The target is a Holliday junction resolvase RusA-like endonuclease from an unclassified Bosea, possibly just one domain of it.

Target sequence: MKVVQLDLPLPVSANRIWRTTKTGRTYLNPEYKDWRKAALTSLWTQKPAGGFPYFSGAFDAQITVALKMRGDIDNRIKPLLDFLASAGIIENDKHAHGASITRSADVRAGMCRVHVYETKEAA

Starting nanobody (numbered sequentially, not by an antibody scheme): QVQLVESGGGLVQPRGSLRLSCAASGFISSIYYISWYRQAPGKEREMVSTIYIRLDMANYSDSVKGRFTISRDNAKNTVYLHMNSLKPEDTAVYYCNARTSSGSPWGQGTQVTVSS

Computed backbone of the complex, before any changes:
């Protein structure tokens, strides 16, 4: 069974991925770009021998954040799944069978934990 | 499917430089990242550097940081490994590997020998 477990820095909220100029032009938030760099560094240090598995089909994601994380927890799901797709771990976040996010004392402030696994027994 | 061909290996003196090429063909748009690996005789294959195509970012192993640079030529579908300040310990067969939506193909490898 394909499984990935990652400790990553907490992403910016989904509503802060994009910014708009005064002229109406849309661009990526620099904080989000910086987060992606930090996340990629973390990914590299956690790479298993032989590399990460690739999820081309249905998967489940379990995300854990710190107890005292400020803001809405659900806004952290999208940037994490988008990152995993860009890093070639999942094909596309549309294949998510389920995604959950919970608060836990086991996660340090500013961090999150992500478990991705194949969805078995597709209905 | 994606095919990879390495080139540019050879014999070089210590503190010399080489540029390796990894030319990609086939379903190029399926590539997420390309990695360089190396394997010296009697040793396990080790990752050297990775370039993430869609993020336009790269990572390096500690053993090559500051000496090697990975880059990409957009027009040629080719990834380069620029190796500087070469040491005898860098002697190995260098392989490129791609992560794609349909698999993780390897090239055939190119020999780099740094004379001691």
């Amino acid at each position: 069974m394909k499984v990935v477990q990652l400790d990553l820095p907490l992403p910016v909220s989904a509503n802060r991925i994009w910014r708009t100029t005064k002229t109406g032009r849309t661009y990526l938030n620099p904080e989000y770009k910086d987060w992606r760099k930090a996340a990629l560094t973390s990914l590299w240090t956690q790479k298993p021998a032989g590399g990460f598995p690739y999820f081309s089909g249905a998967f489940d994601a379990q995300i854990t954040v710190a107890l005292k994380m400020r803001g809405d927890i659900d806004n952290r799901i999208k940037p994490l799944l988008d990152f995993l797709a860009s890093a070639g771990i999942i094909e596309n976040d549309k294949h998510a069978h389920g995604a959950s996010i919970t608060r836990s004392a086991d996660v340090r402030a500013g961090m999150c934990r992500v478990h991705v696994y194949e969805t078995k027994e597709a209905a | 499917q994606v095919q990879l061909v390495e080139s540019g290996g050879g014999l070089v003196q210590p503190r010399g430089s080489l540029r390796l090429s990894c030319a990609a063909s086939g379903f190029i748009s399926s590539i997420y990242y390309i990695s360089w690996y190396r394997q010296a005789p009697g040793k396990e294959r080790e990752m050297v550097s990775t370039i993430y195509i869609r993020l336009d970012m790269a990572n390096y192993s500690d053993s090559v940081k500051g000496r090697f640079t990975i880059s990409r030529d957009n027009a040629k579908n080719t990834v380069y490994l620029h190796m500087n300040s070469l040491k005898p310990e860098d002697t190995a067969v260098y392989y490129c590997n791609a992560r794609t939506s349909s698999g993780s193909p390897w090239g055939q490898g190119t020999q780099v020998t740094v004379s001691s």

All structures and binding outcomes here are a computer model's predictions, not measurements.

## Trial 1: positions 52 and 99

The binder received serine in place of Tyr52 (CDR2) and valine in place of Arg99 (CDR3). Tyr52 had rested on the target's Leu40, while Arg99 hydrogen-bonded to the backbone of target Phe52 and lay against target Tyr54.

Computed binding fell sharply, and the binder could not be placed reliably. Losing either the aromatic ring or the long hydrogen-bond donor could have been responsible.

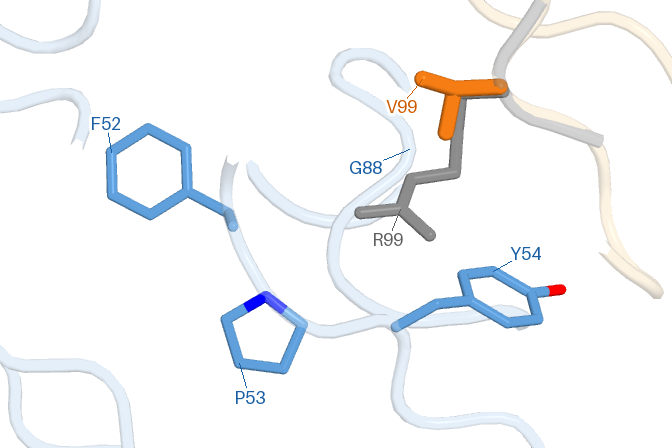
Valine in place of Arg99, overlaid on the earlier pose near target Phe52, Tyr54 and Gly88, with the old side chain gray, the new one orange and target residues blue. Here and below, any dashes link polar atoms that lie close in one sampled model; the text follows the consensus of the predictions, so the two can differ.

## Trial 2: positions 32 and 59

Phenylalanine went in place of the binder's Tyr32 (CDR1), and aspartate in place of Asn59 (CDR2). Tyr32 had touched target Tyr54 and Gly88, hydrogen-bonding to the former, and Asn59 had leaned on target Trp44.

The modelled interaction got weaker, with no dependable pose. A negative charge beside the Trp44 ring may have been unfavorable, but the mutations were not tested separately.

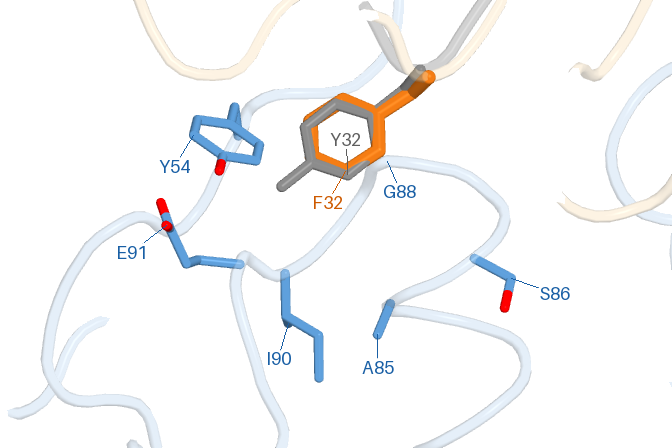
Phenylalanine in place of Tyr32, near target Tyr54, Gly88 and Glu91.

## Trial 3: position 32

Methionine was tried in place of Tyr32, the binder's contact with target Tyr54 and Gly88.

Computed binding went up, making this the best design so far. Met32 kept both contacts without the hydrogen bond, so that bond was evidently dispensable. Binder Tyr33 also reached target Gly88, while binder Thr50 eased away from target Trp44. A flexible nonpolar chain may fit against these target loops better than a rigid ring.

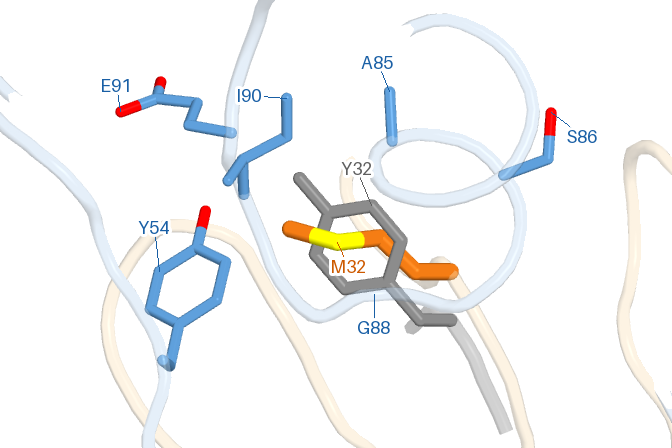
Methionine in place of Tyr32, near target Tyr54, Gly88 and Glu91.

## Trial 4: positions 33 and 52

The Met32 design took glutamine in place of Tyr33 and arginine in place of Tyr52. Tyr33 had covered target Ala87 and Gly88, and Tyr52 had touched target Leu40 and Ala87.

The pair was expected to hurt badly, and the pose became uncertain. Leu40 and Ala87 form a nonpolar surface, which probably offers little to compensate a charged arginine.

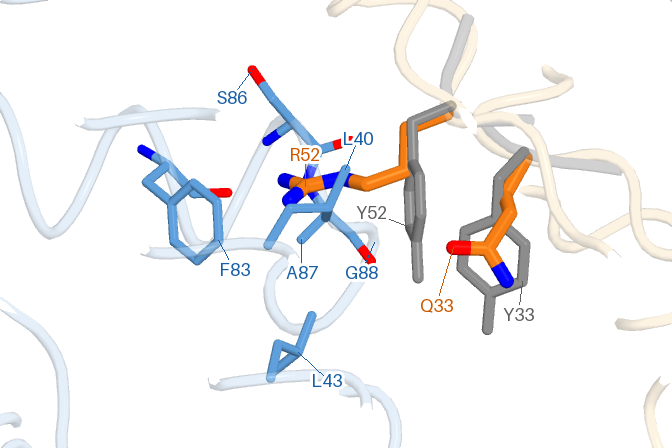
Arginine in place of Tyr52 and glutamine in place of Tyr33, overlaid on the earlier pose near target Leu40, Ala87 and Gly88.

## Trial 5: position 33

Phenylalanine in place of the binder's Tyr33 removed just the hydroxyl from the ring beside target Ala87 and Gly88.

Predicted binding hardly moved, and the mutation was not kept. Phe33 touched Gly88 but no longer Ala87, suggesting that neither the hydroxyl nor that contact contributed much.

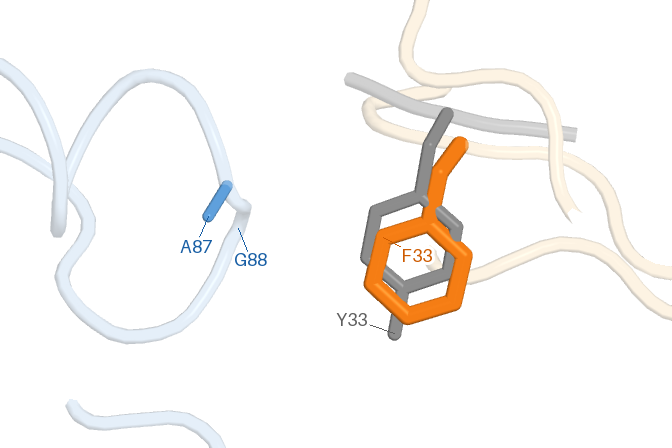
Phenylalanine in place of Tyr33, beside target Ala87 and Gly88.

## Trial 6: positions 52 and 55

The binder's CDR2 received isoleucine in place of Tyr52 and methionine in place of Leu55. Tyr52 had sat on target Leu40 and Ala87, and Leu55 on target Arg36, Leu40 and Ser86.

The modelled interaction became much weaker, and no convincing pose emerged. Both replacements were hydrophobic, so shape probably matters around Leu40 too, though either could have caused the loss.

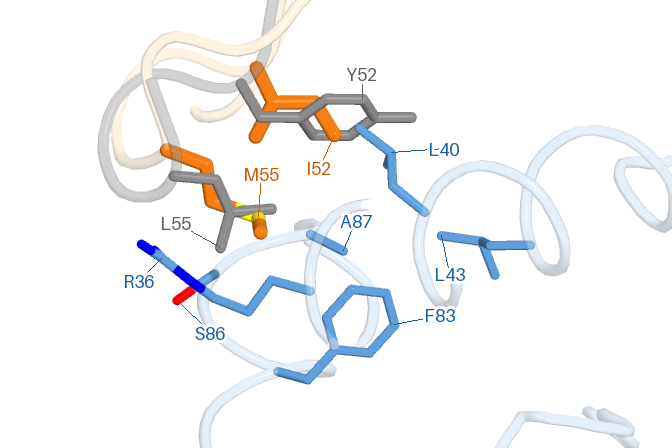
Methionine in place of Leu55 and isoleucine in place of Tyr52, near target Arg36, Leu40, Ser86 and Ala87.

## Trial 7: position 55

Glycine was put in place of Leu55, which had nestled against target Arg36, Leu40 and Ser86.

Computed binding dropped steeply, leaving the binder's position in doubt. Glycine has no side chain to cover Leu40 or the hydrocarbon stem of Arg36, and it may also have loosened CDR2.

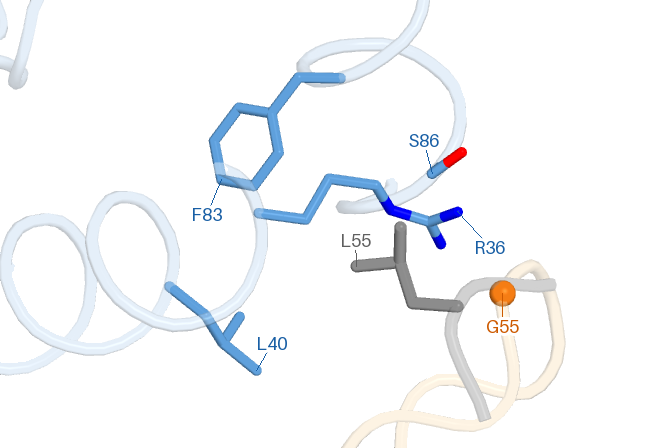
Glycine in place of Leu55, near target Arg36, Leu40 and Ser86.

## Trial 8: position 50

Asparagine went in place of Thr50, a CDR2 residue that only grazed target Trp44.

The modelled interaction was essentially unchanged, so threonine stayed. Asn50 made fuller contact with Trp44, but binder Tyr33 lost target Gly88 and binder Met57 lost target Arg36. The gain and losses may have cancelled.

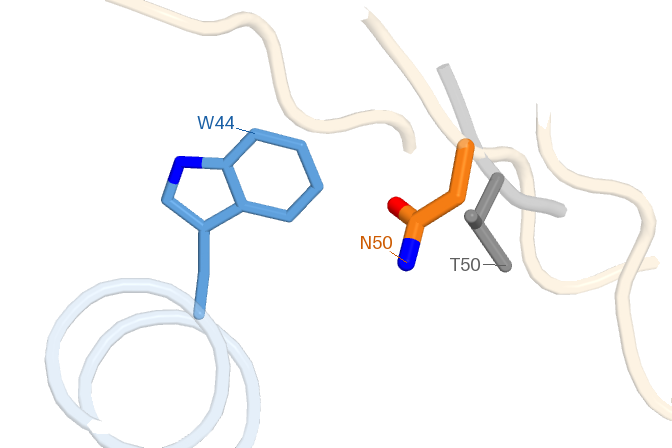
Asparagine in place of Thr50, beside target Trp44.

## Trial 9: positions 57 and 99

This trial put glutamine in place of the binder's Met57 and phenylalanine in place of Arg99. Met57 had lain along target Arg36, Lys37 and Leu40. Arg99 had touched target Tyr54 and hydrogen-bonded to the backbones of target Phe52 and Gly88.

Predicted binding went down a long way, with no trustworthy pose. Phenylalanine's ring cannot donate those hydrogen bonds, and glutamine is a more polar cover for Leu40, so both were plausible causes.

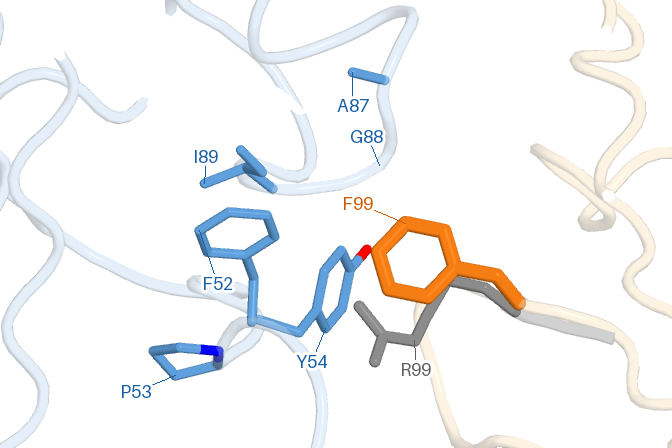
Phenylalanine in place of Arg99, overlaid on the earlier pose near target Phe52, Tyr54 and Gly88.

## Trial 10: position 55

Tyrosine was tried in place of Leu55, the binder's contact with target Arg36, Leu40 and Ser86.

A much weaker modelled interaction followed, and the pose was unresolved. Taken with the glycine result, this suggested a space that needs nonpolar filling but cannot take a large ring.

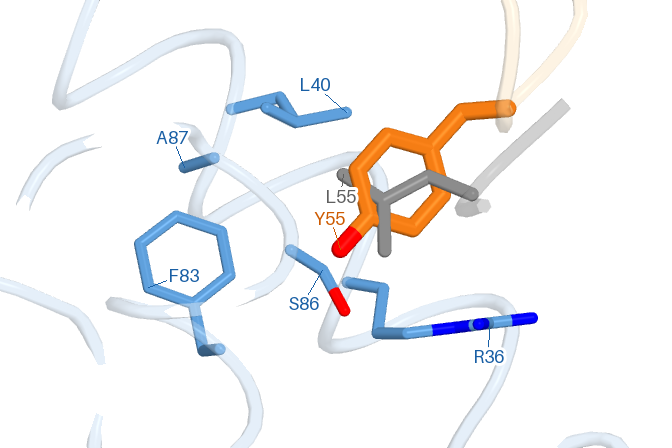
Tyrosine in place of Leu55, near target Arg36, Leu40 and Ser86.

## Trial 11: positions 52 and 99

The binder took isoleucine in place of Tyr52 and valine in place of Arg99. Tyr52 had met target Leu40 and Ala87, while Arg99 had bridged the backbones of target Phe52 and Gly88 and touched target Tyr54.

These mutations were expected to hurt severely, and the model settled on no clear pose. Short, branched side chains probably could not reproduce the ring's flat face or arginine's reach, although their separate costs remained unknown.

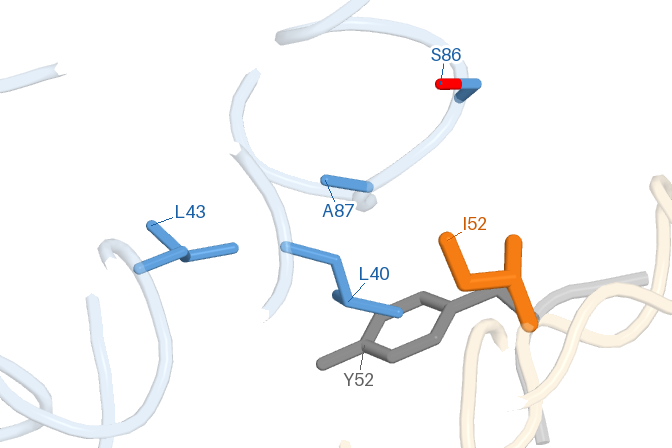
Isoleucine in place of Tyr52, near target Leu40, Leu43 and Ala87.

## Trial 12: positions 33 and 52

Glutamine went in place of the binder's Tyr33, and tryptophan in place of Tyr52. The former had touched target Ala87 and Gly88, the latter target Leu40 and Ala87.

Computed binding rose greatly, and this became the best design so far. Trp52 spanned target Leu40, Trp44 and Ala87 and hydrogen-bonded to the Ala87 backbone, while Gln33 only brushed Ala87 and Gly88.

Elsewhere, binder Met32 traded target Gly88 for Glu91, and binder Met57 lost target Arg36. In the binder's framework, Tyr37 reached target Gly50 and Met47 formed a backbone-to-backbone hydrogen bond with target Ala49. The binder seemed to have resettled, but this trial alone could not say which mutation was responsible.

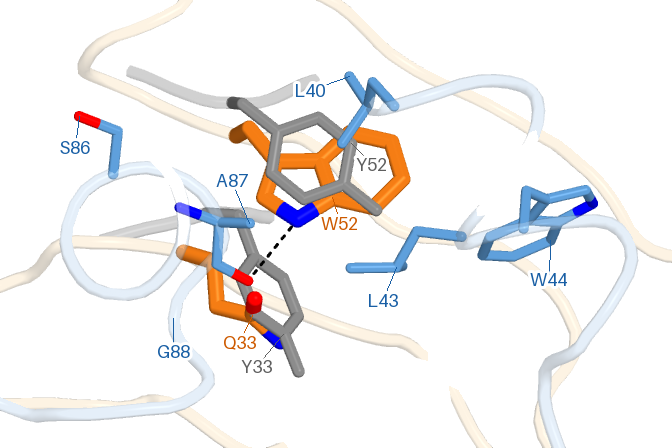
Tryptophan in place of Tyr52 and glutamine in place of Tyr33, near target Leu40, Trp44, Ala87 and Gly88.

## Trial 13: position 52

With Gln33 retained, tyrosine returned in place of Trp52, which had touched target Leu40, Trp44 and Ala87 and bonded to the Ala87 backbone.

Predicted binding stayed about level, and Trp52 was kept. Tyr52 touched just Leu40 and Ala87, so tryptophan's extra contacts apparently added little.

This variant differed from the trial 3 design only by Gln33, pointing to glutamine as the main source of the trial 12 gain and arginine as the problem in trial 4. Gln33's slight contacts did not explain the benefit; perhaps removing a bulky ring let the binder sit better.

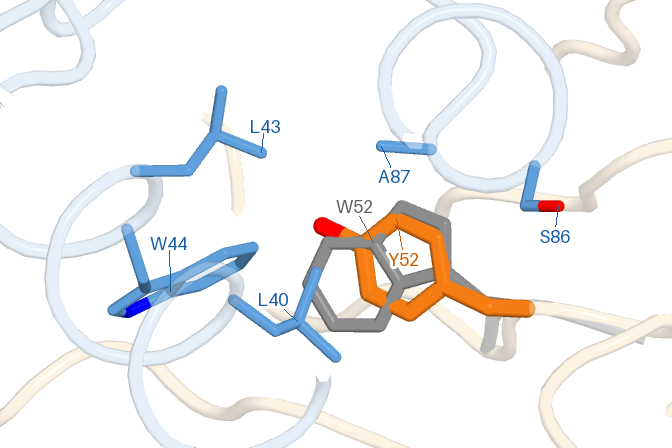
Tyrosine in place of Trp52, near target Leu40, Trp44 and Ala87.

## Trial 14: positions 103 and 104

The binder's CDR3 received isoleucine in place of Gly103 and lysine in place of Ser104. Gly103 had skimmed target Tyr54, and Ser104 had rested against it.

The modelled interaction weakened drastically, with no credible pose. Larger side chains may have crowded Tyr54, or losing glycine may have changed the loop's shape.

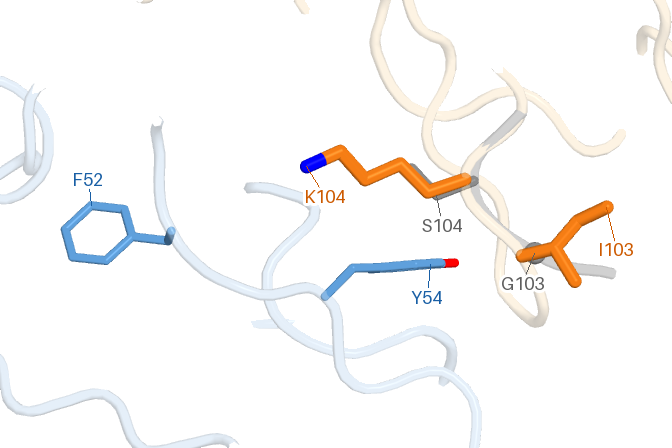
Lysine in place of Ser104 and isoleucine in place of Gly103, overlaid on the earlier pose near target Phe52 and Tyr54.

## Trial 15: positions 55 and 59

Valine went in place of the binder's Leu55, and arginine in place of Asn59. Leu55 had touched target Arg36, Leu40 and Ser86, and Asn59 target Trp44.

The modelled interaction got stronger, and both mutations joined the best design so far. Val55 kept Arg36 and Leu40 but gave up Ser86. Arg59 stayed on Trp44 and added a hydrogen bond to target Thr41, while binder Tyr37 lost target Gly50. Arginine can lie favorably along a tryptophan ring, and valine preserved a compact nonpolar contact, so either may have contributed.

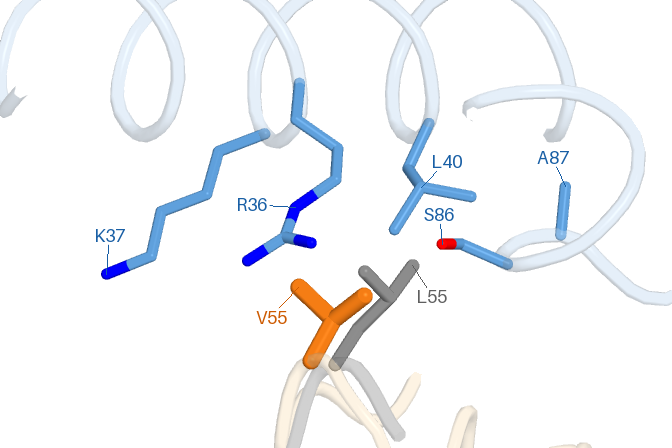
Valine in place of Leu55, near target Arg36, Leu40 and Ser86.

## Trial 16: position 54

Tyrosine was put in place of the binder's Arg54, a CDR2 residue with no lasting target contact.

Computed binding went down heavily, and the binder adopted a different pose. The new tyrosine touched target Leu40, Leu43, Trp44, Lys47 and Phe52, with a backbone-to-backbone hydrogen bond to Phe52. The ring may have competed for the nonpolar patch that binder Trp52 had occupied, gaining local contacts at the expense of the overall fit.

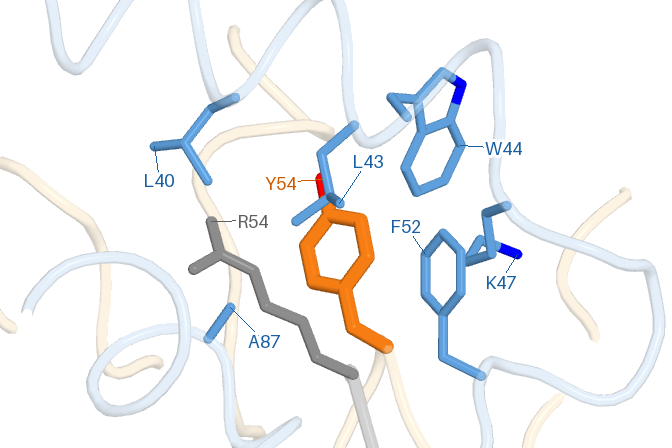
Tyrosine in place of Arg54, with the old binder overlaid on the new pose near target Leu40, Trp44 and Phe52.

## Trial 17: positions 54 and 99

The binder took glutamine in place of Arg54 and threonine in place of Arg99. Arg54 had no persistent target partner, whereas Arg99 had touched target Tyr54 and Gly88 and bonded to the backbones of target Phe52 and Gly88.

Predicted binding was far weaker, and no reliable pose was found. Threonine was probably too short to bridge those backbones, though an indirect role for Arg54 could not be excluded.

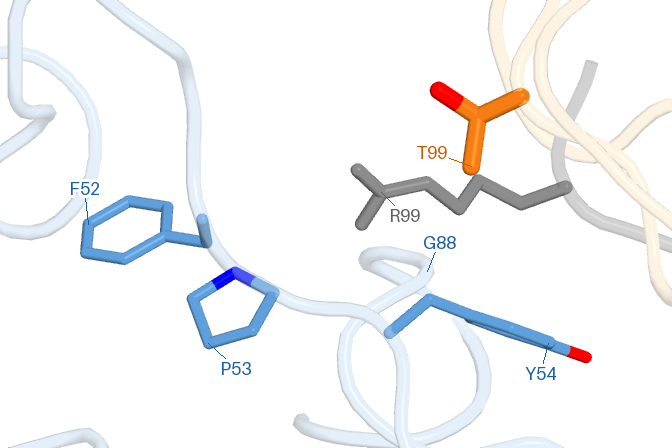
Threonine in place of Arg99, near target Phe52, Tyr54 and Gly88.

## The resulting design

The best design overall came from trial 15 and carried Met32, Gln33, Trp52, Val55 and Arg59. Its interface was confidently modelled, and its predicted binding was far stronger than the starting nanobody's.

Final sequence: QVQLVESGGGLVQPRGSLRLSCAASGFISSIMQISWYRQAPGKEREMVSTIWIRVDMARYSDSVKGRFTISRDNAKNTVYLHMNSLKPEDTAVYYCNARTSSGSPWGQGTQVTVSS

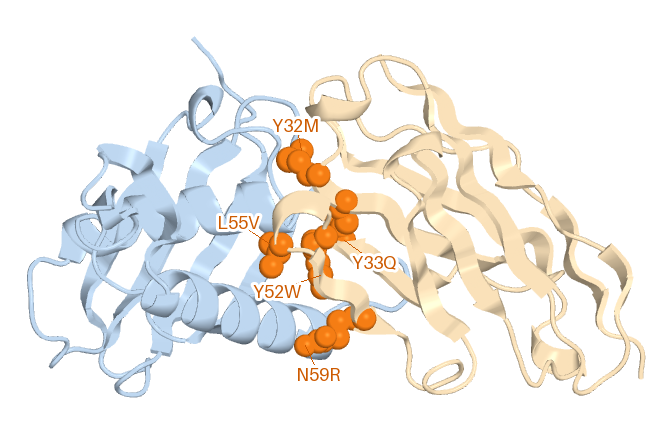
The final complex, with the target pale blue, the binder pale orange and side chains that differ from the start as orange spheres.

## What the target wants

The predictions favor nonpolar cover for the target's helical surface at Leu40, Trp44 and Ala87. On the binder, that means tyrosine or tryptophan at 52 and a compact aliphatic residue, leucine or valine, at 55. Met57 and framework Met47 extend the cover, while Arg59, introduced only alongside Val55, pairs Trp44 contact with a hydrogen bond to target Thr41.

At the target loops bearing Phe52, Tyr54 and Gly88, the predictions favor flexible methionine at binder position 32 and glutamine over a ring at 33. They also support keeping Arg99 as a long donor to the target backbone, and small residues at 103 and 104, although these positions were only changed in pairs.

The choices to avoid are glycine or tyrosine at binder position 55, arginine at 52 and tyrosine at 54. Serine or isoleucine at 52 and aspartate at 59 are also suspect, having appeared only in pairs that lowered computed binding.